# Editing a nanobody against an Enterococcus DUF465 protein

The target is a DUF465 domain-containing protein from Enterococcus, possibly just one domain of it: MNKEIEQRIAELREKYKELPPEKKAEWEHHIKKRNFLNYKKIELIKSELLRLEARRAQLELCDREKELGLIEKKITCKKEKLLRYLGKQLNQ

The starting binder is a nanobody: QVQLQESGGGLVQAGGSLRLSCAASGRTLSDFDVGWYRQAPGKERELVATIYTIDITFYADSVRGRFTIARDNAKNTVYLQMNSLNPEDTAVYYCNAYPRPRHQPRGEHYWGQGTQVTVSS

A model of the two together, with the target as the first chain:
Amino acid sequence: MNKEIEQRIAELREKYKELPPEKKAEWEHHIKKRNFLNYKKIELIKSELLRLEARRAQLELCDREKELGLIEKKITCKKEKLLRYLGKQLNQ
Amino acid sequence: QVQLQESGGGLVQAGGSLRLSCAASGRTLSDFDVGWYRQAPGKERELVATIYTIDITFYADSVRGRFTIARDNAKNTVYLQMNSLNPEDTAVYYCNAYPRPRHQPRGEHYWGQGTQVTVSS
């Protein structure tokens, strides 16, 4: 795990948690306005995560442990990518 | 260990609203990604909404605009506000908690026992 990425995520957690609700909506608006392609990438990653999360739950209910290892790696990779894109927007 | 208890389900007329609660004991939910799933008879359990540890929210297309997931760390509880309910929302609703991926102490996951939501026409 890259130590810089872990530090970045902790910083994002603090900045995002401190935002009042109207600022969170404003933040989403600014993402759309400043970088439409980056917004599209974020939405695609969110869509993929929803599918992977749903698949993970199904595999757990069916006790498919070998397949769980693969799905967990995919989810982790996508979460890291999401946080990197969100970090670029929050630091600007 | 984490124990999850859902509440707030019941019978409601179409167009009505309910708020589900997922209360945790043992550990704080602020360390977990929390999701709401639902399962109707004869169907697979489906993801409805999720909230990550950094409070980013995701919704299935079927509930977007009608349901809202929110976290209350002071009460160690995650809520699902369900508005504009229709009969197709009838299901047992379960909450689920996964540890945050960056602090992977153990890959533990937890399910609640479920709460029934019935929407009558």

The site is helical and mixes charged residues with leucines. The binder's CDR2 lies against target L49, E53, K79 and L86, its framework covers L50, A54 and A57, and its CDR3 meets R56 and E60. Numbering runs sequentially along each chain, not by an antibody scheme.

All structures and binding effects here are computed, and none is an experimental measurement. Each variant is compared with the parent sequence, the best design so far. Edited residues always belong to the binder.

## R102->P and H109->Y

Q: In CDR3, R102 grazes target M1, while H109 packs and hydrogen-bonds with target E60. Are R102->P and H109->Y positive, negative or null for affinity?

A: Positive, the prediction says, and both edits enter the parent sequence. P102 has no steady contact and Y109 packs on E60. Binder W111 gains a hydrogen bond to E60 as Y98 loses one, and binder N96 bonds to target R56. This rearrangement may help, but neither edit can take sole credit.

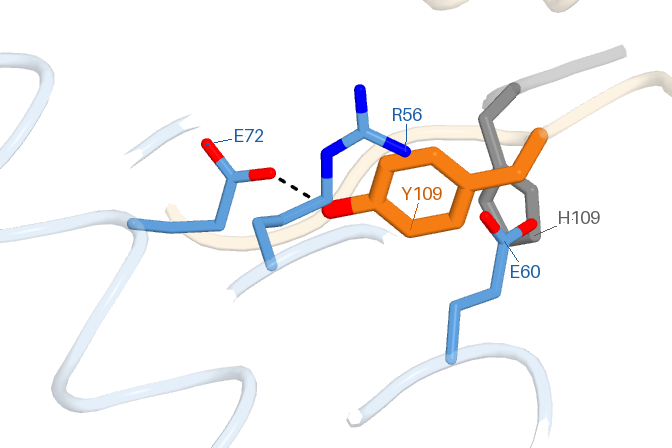
H109->Y near target R56, E60 and E72, with the old side chain gray, the new one orange and target residues blue. These views use one predicted model apiece and draw its polar contacts as dashes; the text follows the consensus of the predictions, so the two can differ.

## N96->D and Y109->G

Q: N96 in CDR3 hydrogen-bonds to target R56, and Y109 rests on target E60. Should N96->D with Y109->G raise or lower binding?

A: Lower it, most likely. The pose shifts, and D96 forms a salt bridge with R56 but sits near the like-charged E60. G109 has no steady contact. Repulsion and lost packing may outweigh the bridge.

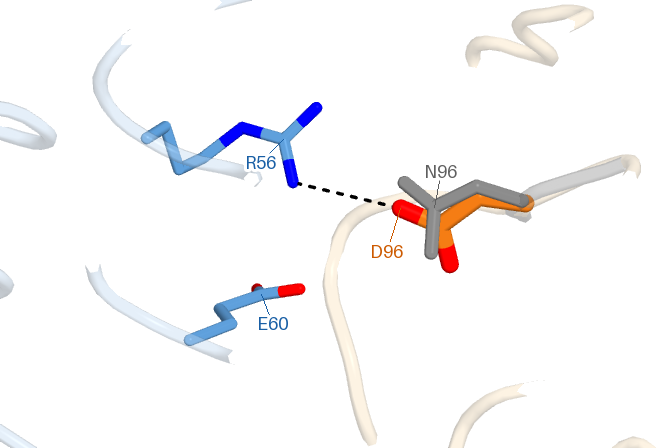
N96->D beside target R56 and E60.

## Y109->D

Q: Y109 packs on target E60. What does Y109->D alone do to affinity?

A: It leaves predicted affinity about unchanged. D109 still packs on E60 and forms a salt bridge with target R56. The like charge of E60 and lost hydrogen bonds from binder N96 and W111 plausibly cancel the gain. The parent sequence keeps tyrosine.

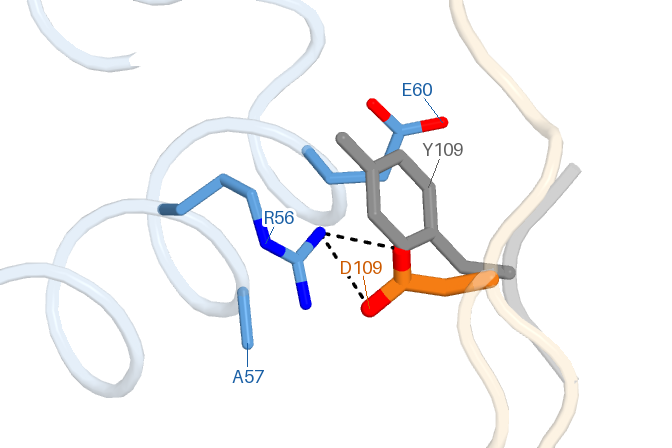
Y109->D near target R56, A57 and E60, with the old binder laid onto the new pose.

## I54->T and D55->G

Q: In CDR2, I54 packs on target L83 and D55 has no steady partner. How do I54->T and D55->G rate?

A: Positive, most likely, and both carry forward. Neither new residue holds a steady contact, though binder F58 now packs on target E53. The contacts do not really explain the gain; glycine may let the loop turn more comfortably.

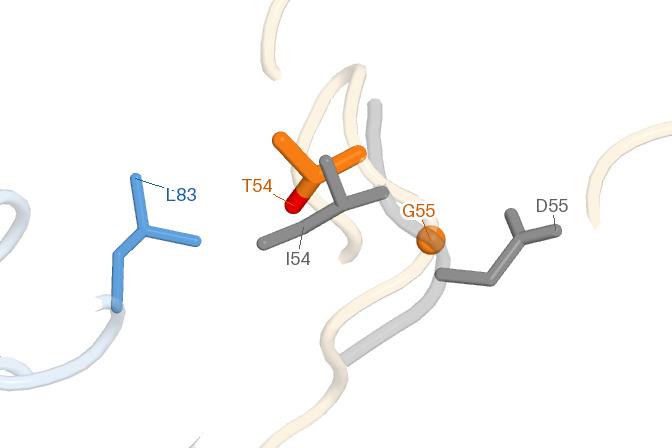
I54->T and D55->G near target L83.

## N96->P

Q: N96 now hydrogen-bonds to target E60. Which way should N96->P move binding?

A: Down, in the model. P96 has no steady contact, and binder R100 loses its salt bridge with target E72. Proline cannot donate a hydrogen bond and may also distort the base of CDR3.

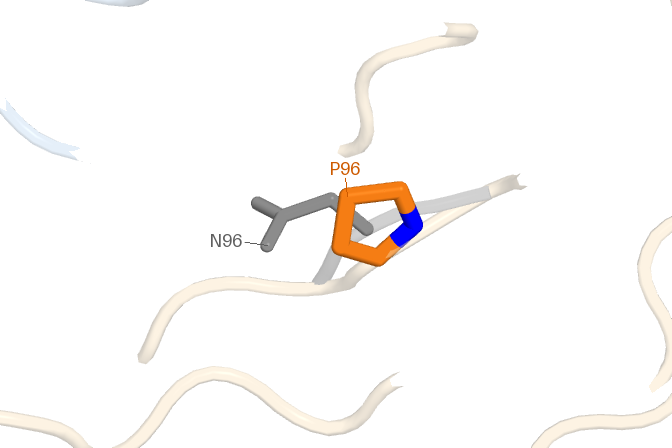
N96->P, with the old binder laid onto the new pose and no target residue close enough to draw.

## I56->K and F58->E

Q: In CDR2, I56 packs on target L82 and L86, and F58 on target K46, L49, L50 and E53. What do I56->K and F58->E do to affinity?

A: They lower predicted affinity sharply. The model cannot place this variant confidently, so there are no new contacts to read. Putting charges against leucine-rich patches is the likely problem.

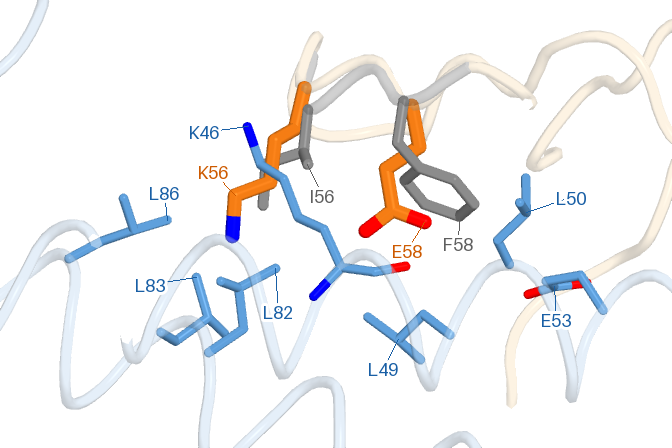
F58->E and I56->K laid onto the earlier pose, among target K46, L49, L50, E53, L82, L83 and L86.

## P101->S and Y109->H

Q: P101 in CDR3 has no steady contact, while Y109 packs on target E60 and bonds to its backbone. Are P101->S and Y109->H positive, negative or null?

A: Strongly negative, by prediction. S101 finds no steady partner and H109 still packs and bonds with E60, but binder N96 loses its E60 bond and Y98 its packing on target E72. Losing proline's rigidity, tyrosine's bulk or both may unsettle CDR3.

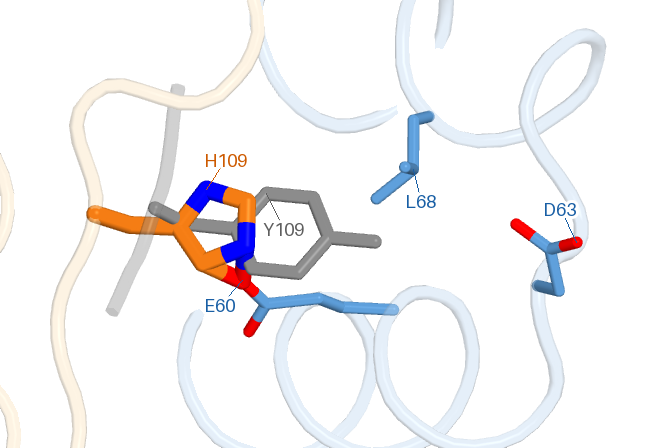
Y109->H near target E60, D63 and L68.

## R106->P

Q: R106 in CDR3 packs on target E65. Would R106->P be expected to raise or lower binding?

A: Neither; binding likely stays about level. P106 packs on target G69 instead, which suggests the arginine's charge contributes little. The edit is not kept.

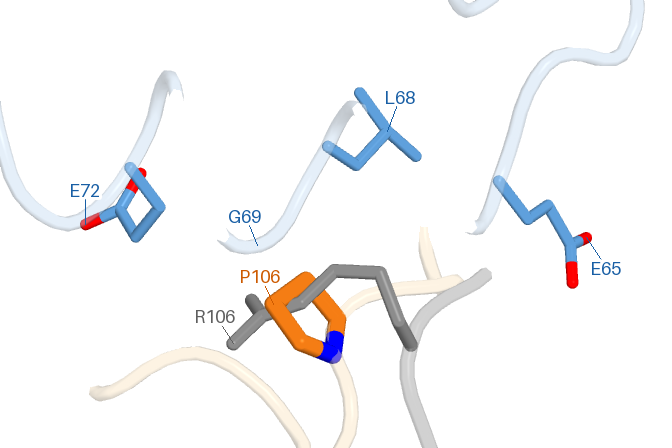
R106->P near target E65, L68, G69 and E72.

## Y98->E and R100->P

Q: In CDR3, Y98 packs on target R56 and E72 and hydrogen-bonds to E72. R100 forms a salt bridge with E72 but lies near target K79. What do Y98->E and R100->P do?

A: They greatly lower predicted affinity, and no reliable pose emerges. Removing both residues' hold on E72 while adding negative charge nearby is a plausible cause.

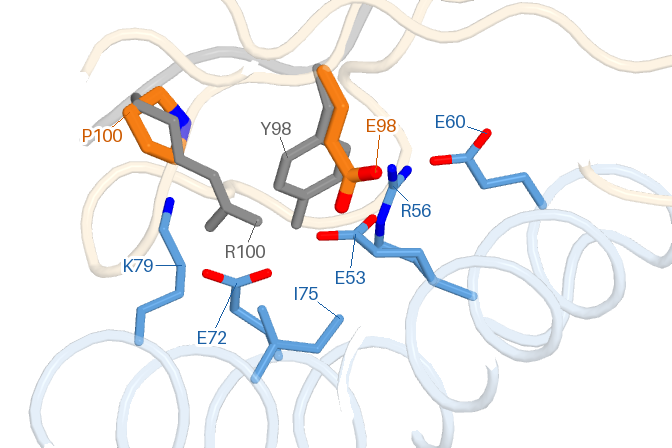
Y98->E and R100->P laid onto the earlier pose, near target E53, R56, E60, E72, I75 and K79.

## F58->L

Q: F58 lies against target K46, L49, L50 and E53. How does F58->L rate for affinity?

A: Positive, most likely, and it joins the parent sequence. L58 keeps the packing on K46, L49 and L50 and lets go of E53. A smaller nonpolar side chain seems to fit the leucines without crowding the glutamate.

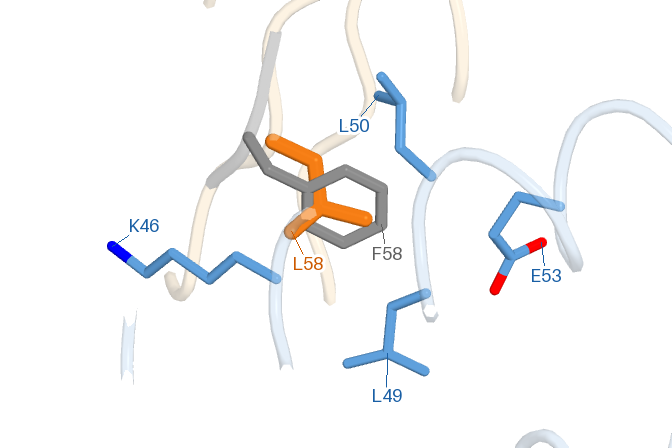
F58->L among target K46, L49, L50 and E53, with the old binder laid onto the new pose.

## I56->V

Q: I56 now packs on target Y16, L82 and L86. Should I56->V raise or lower binding?

A: Neither, as far as the model can tell. V56 touches only Y16, so the leucine contacts appear dispensable, at least with a nonpolar replacement. Isoleucine stays.

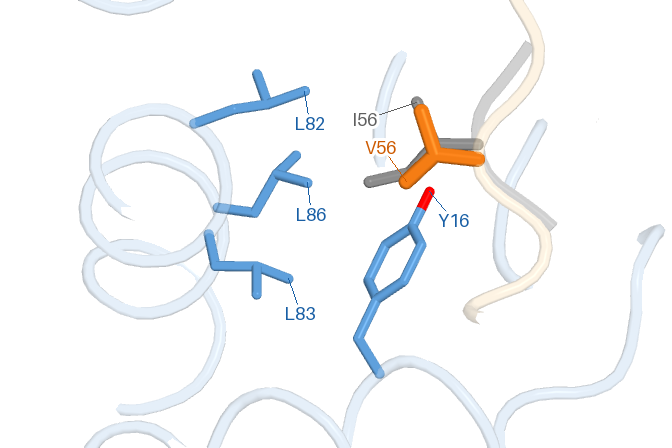
I56->V near target Y16, L82, L83 and L86.

## L58->Q and R100->Y

Q: L58 packs on target K46, L49 and L50, and R100 sits near the like-charged target K79. What do L58->Q and R100->Y do to affinity?

A: They cause a large predicted drop. Binder Q58 packs on K46 and bonds to its backbone but leaves the leucines. Y100 packs on target R13 and K79 and bonds to R13. These gains may not repay the lost nonpolar packing and the broken salt bridge between binder R64 and target E43.

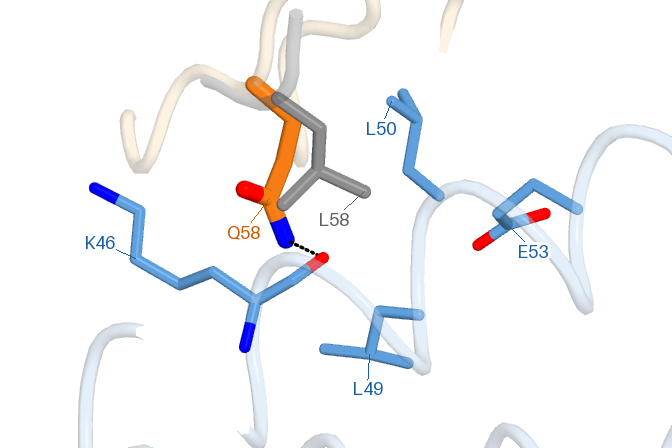
L58->Q beside target K46, L49, L50 and E53.

## F32->Y

Q: F32 in CDR1 has no steady target contact. Is F32->Y positive, negative or null for affinity?

A: Null, most likely. Y32 has none either, so the added hydroxyl seems to have nothing to work with. The parent sequence stands.

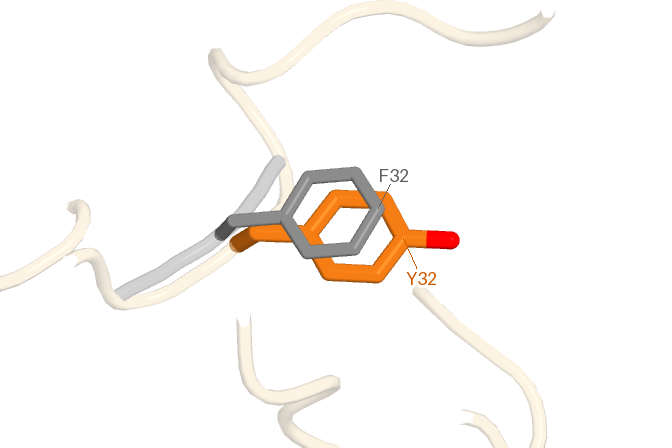
F32->Y, with no target residue close enough to draw.

## Y52->H and N96->Y

Q: Y52 in CDR2 packs on target E53 and K79 and hydrogen-bonds to E53, while N96 bonds to target E60. Which way should Y52->H with N96->Y move binding?

A: Far down, by prediction. Both new residues keep those hydrogen bonds, but H52 no longer packs on E53, and binder R45 loses a backbone bond with target Q58. A smaller ring at 52 or extra bulk at 96 could spoil the fit.

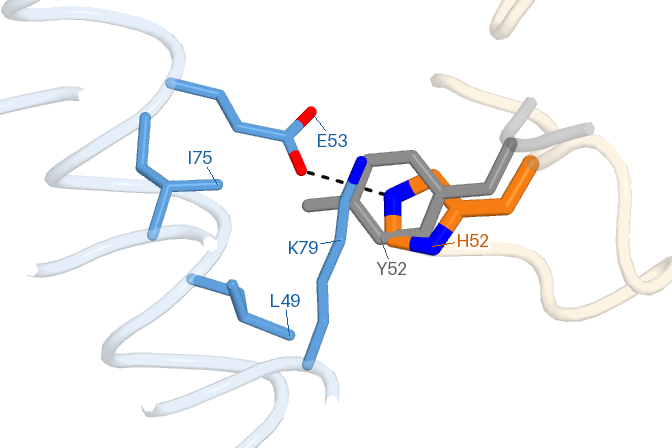
Y52->H near target L49, E53, I75 and K79.

## H103->G

Q: H103 in CDR3 has no steady target partner. What does H103->G do to affinity?

A: Essentially nothing, in the model. G103 also stays clear of the target, and binder R106 picks up packing on target G69. The histidine looks unimportant for binding, and the edit is not adopted.

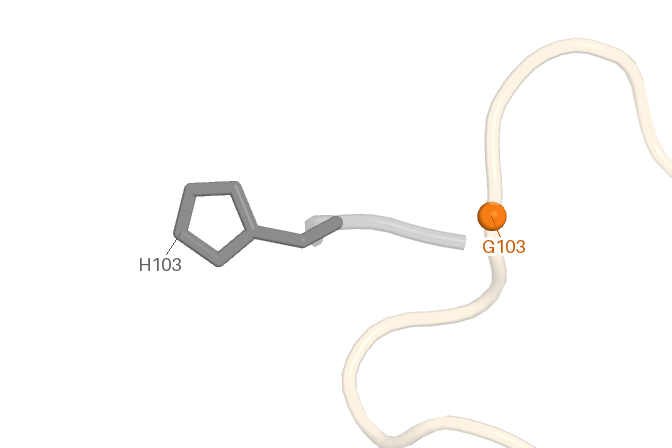
H103->G, with the old binder laid onto the new pose and no target residue within drawing range.

## G55->K and Y98->W

Q: G55 only brushes target K24. Y98 packs on target R56 and E72 and bonds to E72. How do G55->K and Y98->W rate?

A: Negative, most likely. K55 has no steady contact, and W98 keeps R56 but loses E72, perhaps for want of tyrosine's hydroxyl. Binder I56 also leaves target Y16, so the CDR2 edit may share the blame.

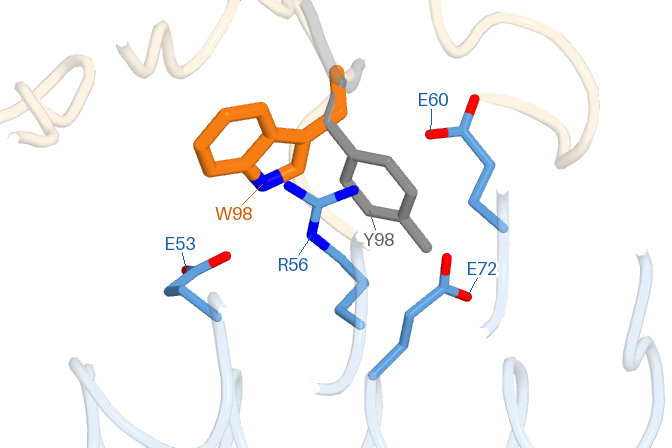
Y98->W near target E53, R56, E60 and E72.

## Y98->E and Y109->H

Q: Y98 spans target R56 and E72, while Y109 packs on target E60 and L68 and bonds to the E60 backbone. Should Y98->E with Y109->H raise or lower binding?

A: Lower it, the model suggests. E98 forms a salt bridge with R56 but sits close to E60 and E72. H109 retains only the E60 packing, and binder N96 and W111 lose their bonds to E60. Repulsion and lost hydrogen bonds probably outweigh the bridge.

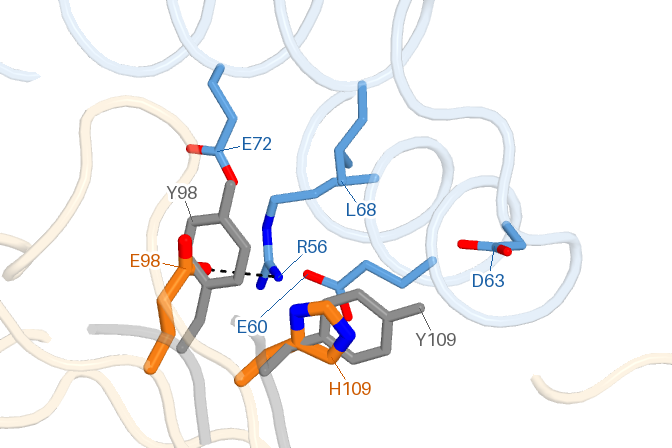
Y98->E and Y109->H among target R56, E60, D63, L68 and E72.

## L58->D and Y109->K

Q: L58 rests on target K46, L49 and L50, and Y109 on target E60 and L68. What do L58->D and Y109->K do to affinity?

A: They lower predicted affinity by a wide margin. The pose shifts, and D58 keeps only K46 while approaching the like-charged target E43. K109 packs on E60 without forming a salt bridge. Both edits give up leucine contacts, which may explain the drop.

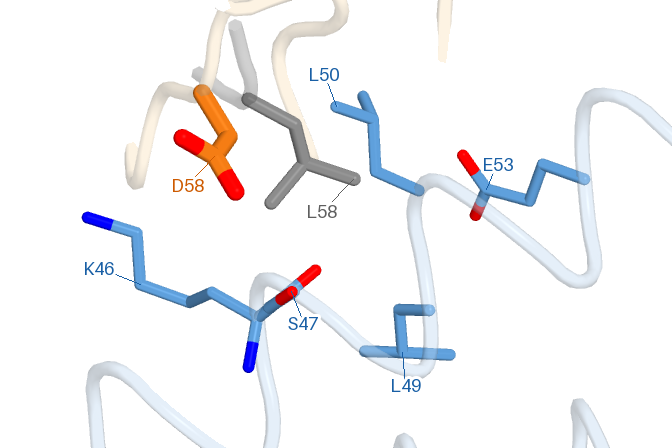
L58->D near target K46, S47, L49, L50 and E53.

## Y59->V

Q: Y59 in CDR2 makes only glancing contact with target L50. Is Y59->V positive, negative or null for affinity?

A: Null, most likely. V59 skims L50 just as lightly, so this side chain seems peripheral. The parent sequence is unchanged.

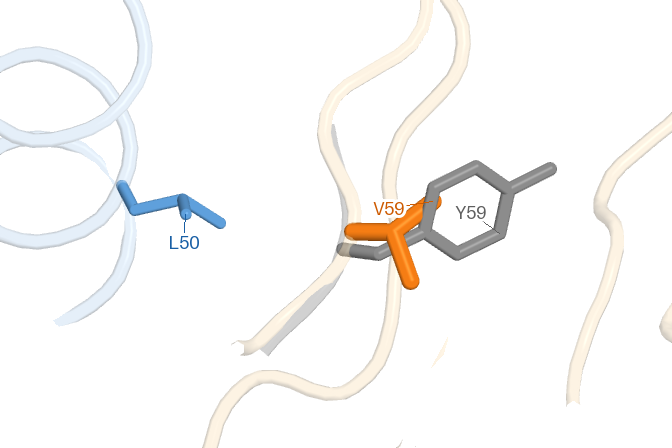
Y59->V beside target L50.

## The final design

The best design carries I54->T, D55->G, F58->L, R102->P and H109->Y. It is predicted to bind far better than the start, with a confidently modelled interface.

Its sequence is: QVQLQESGGGLVQAGGSLRLSCAASGRTLSDFDVGWYRQAPGKERELVATIYTTGITLYADSVRGRFTIARDNAKNTVYLQMNSLNPEDTAVYYCNAYPRPPHQPRGEYYWGQGTQVTVSS

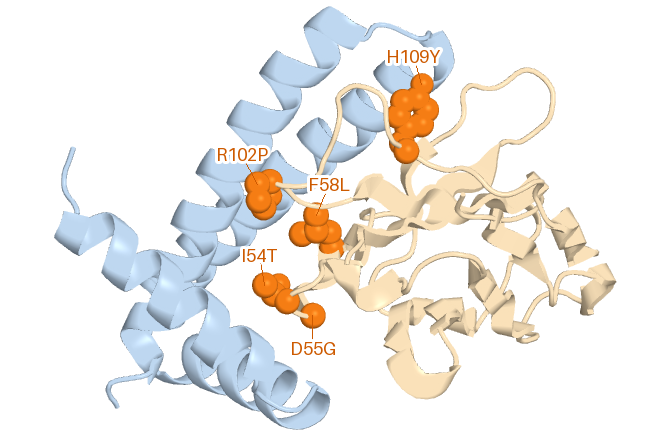
The whole final complex, with the target pale blue, the binder pale orange and side chains that differ from the start as orange spheres.

## What this target wants

The predictions favor nonpolar side chains against the target's leucines. The clearest case is binder position 58, where leucine beats phenylalanine on target K46, L49 and L50. Isoleucine or valine serves at binder 56, near target Y16. Binder framework residues Y37, L47 and W111 cover target L50, A54 and A57, though no variant tests them.

On the charged surface, the favored design uses neutral side chains that pack or hydrogen-bond: binder Y52 on target E53 and K79, Y98 on target R56 and E72, and N96, Y109 and W111 around target E60. Aspartate is also tolerated at binder 109. The small T54 and G55 are favored as a pair, while the edits tried at binder 32, 59, 103 and 106 make little difference.

The predictions argue against proline at binder 96 and against polar or charged residues at 58, though the latter appear only in paired edits. They also discourage adding acids to reach target R56. With E60 so close, no variant that gains this salt bridge improves predicted binding.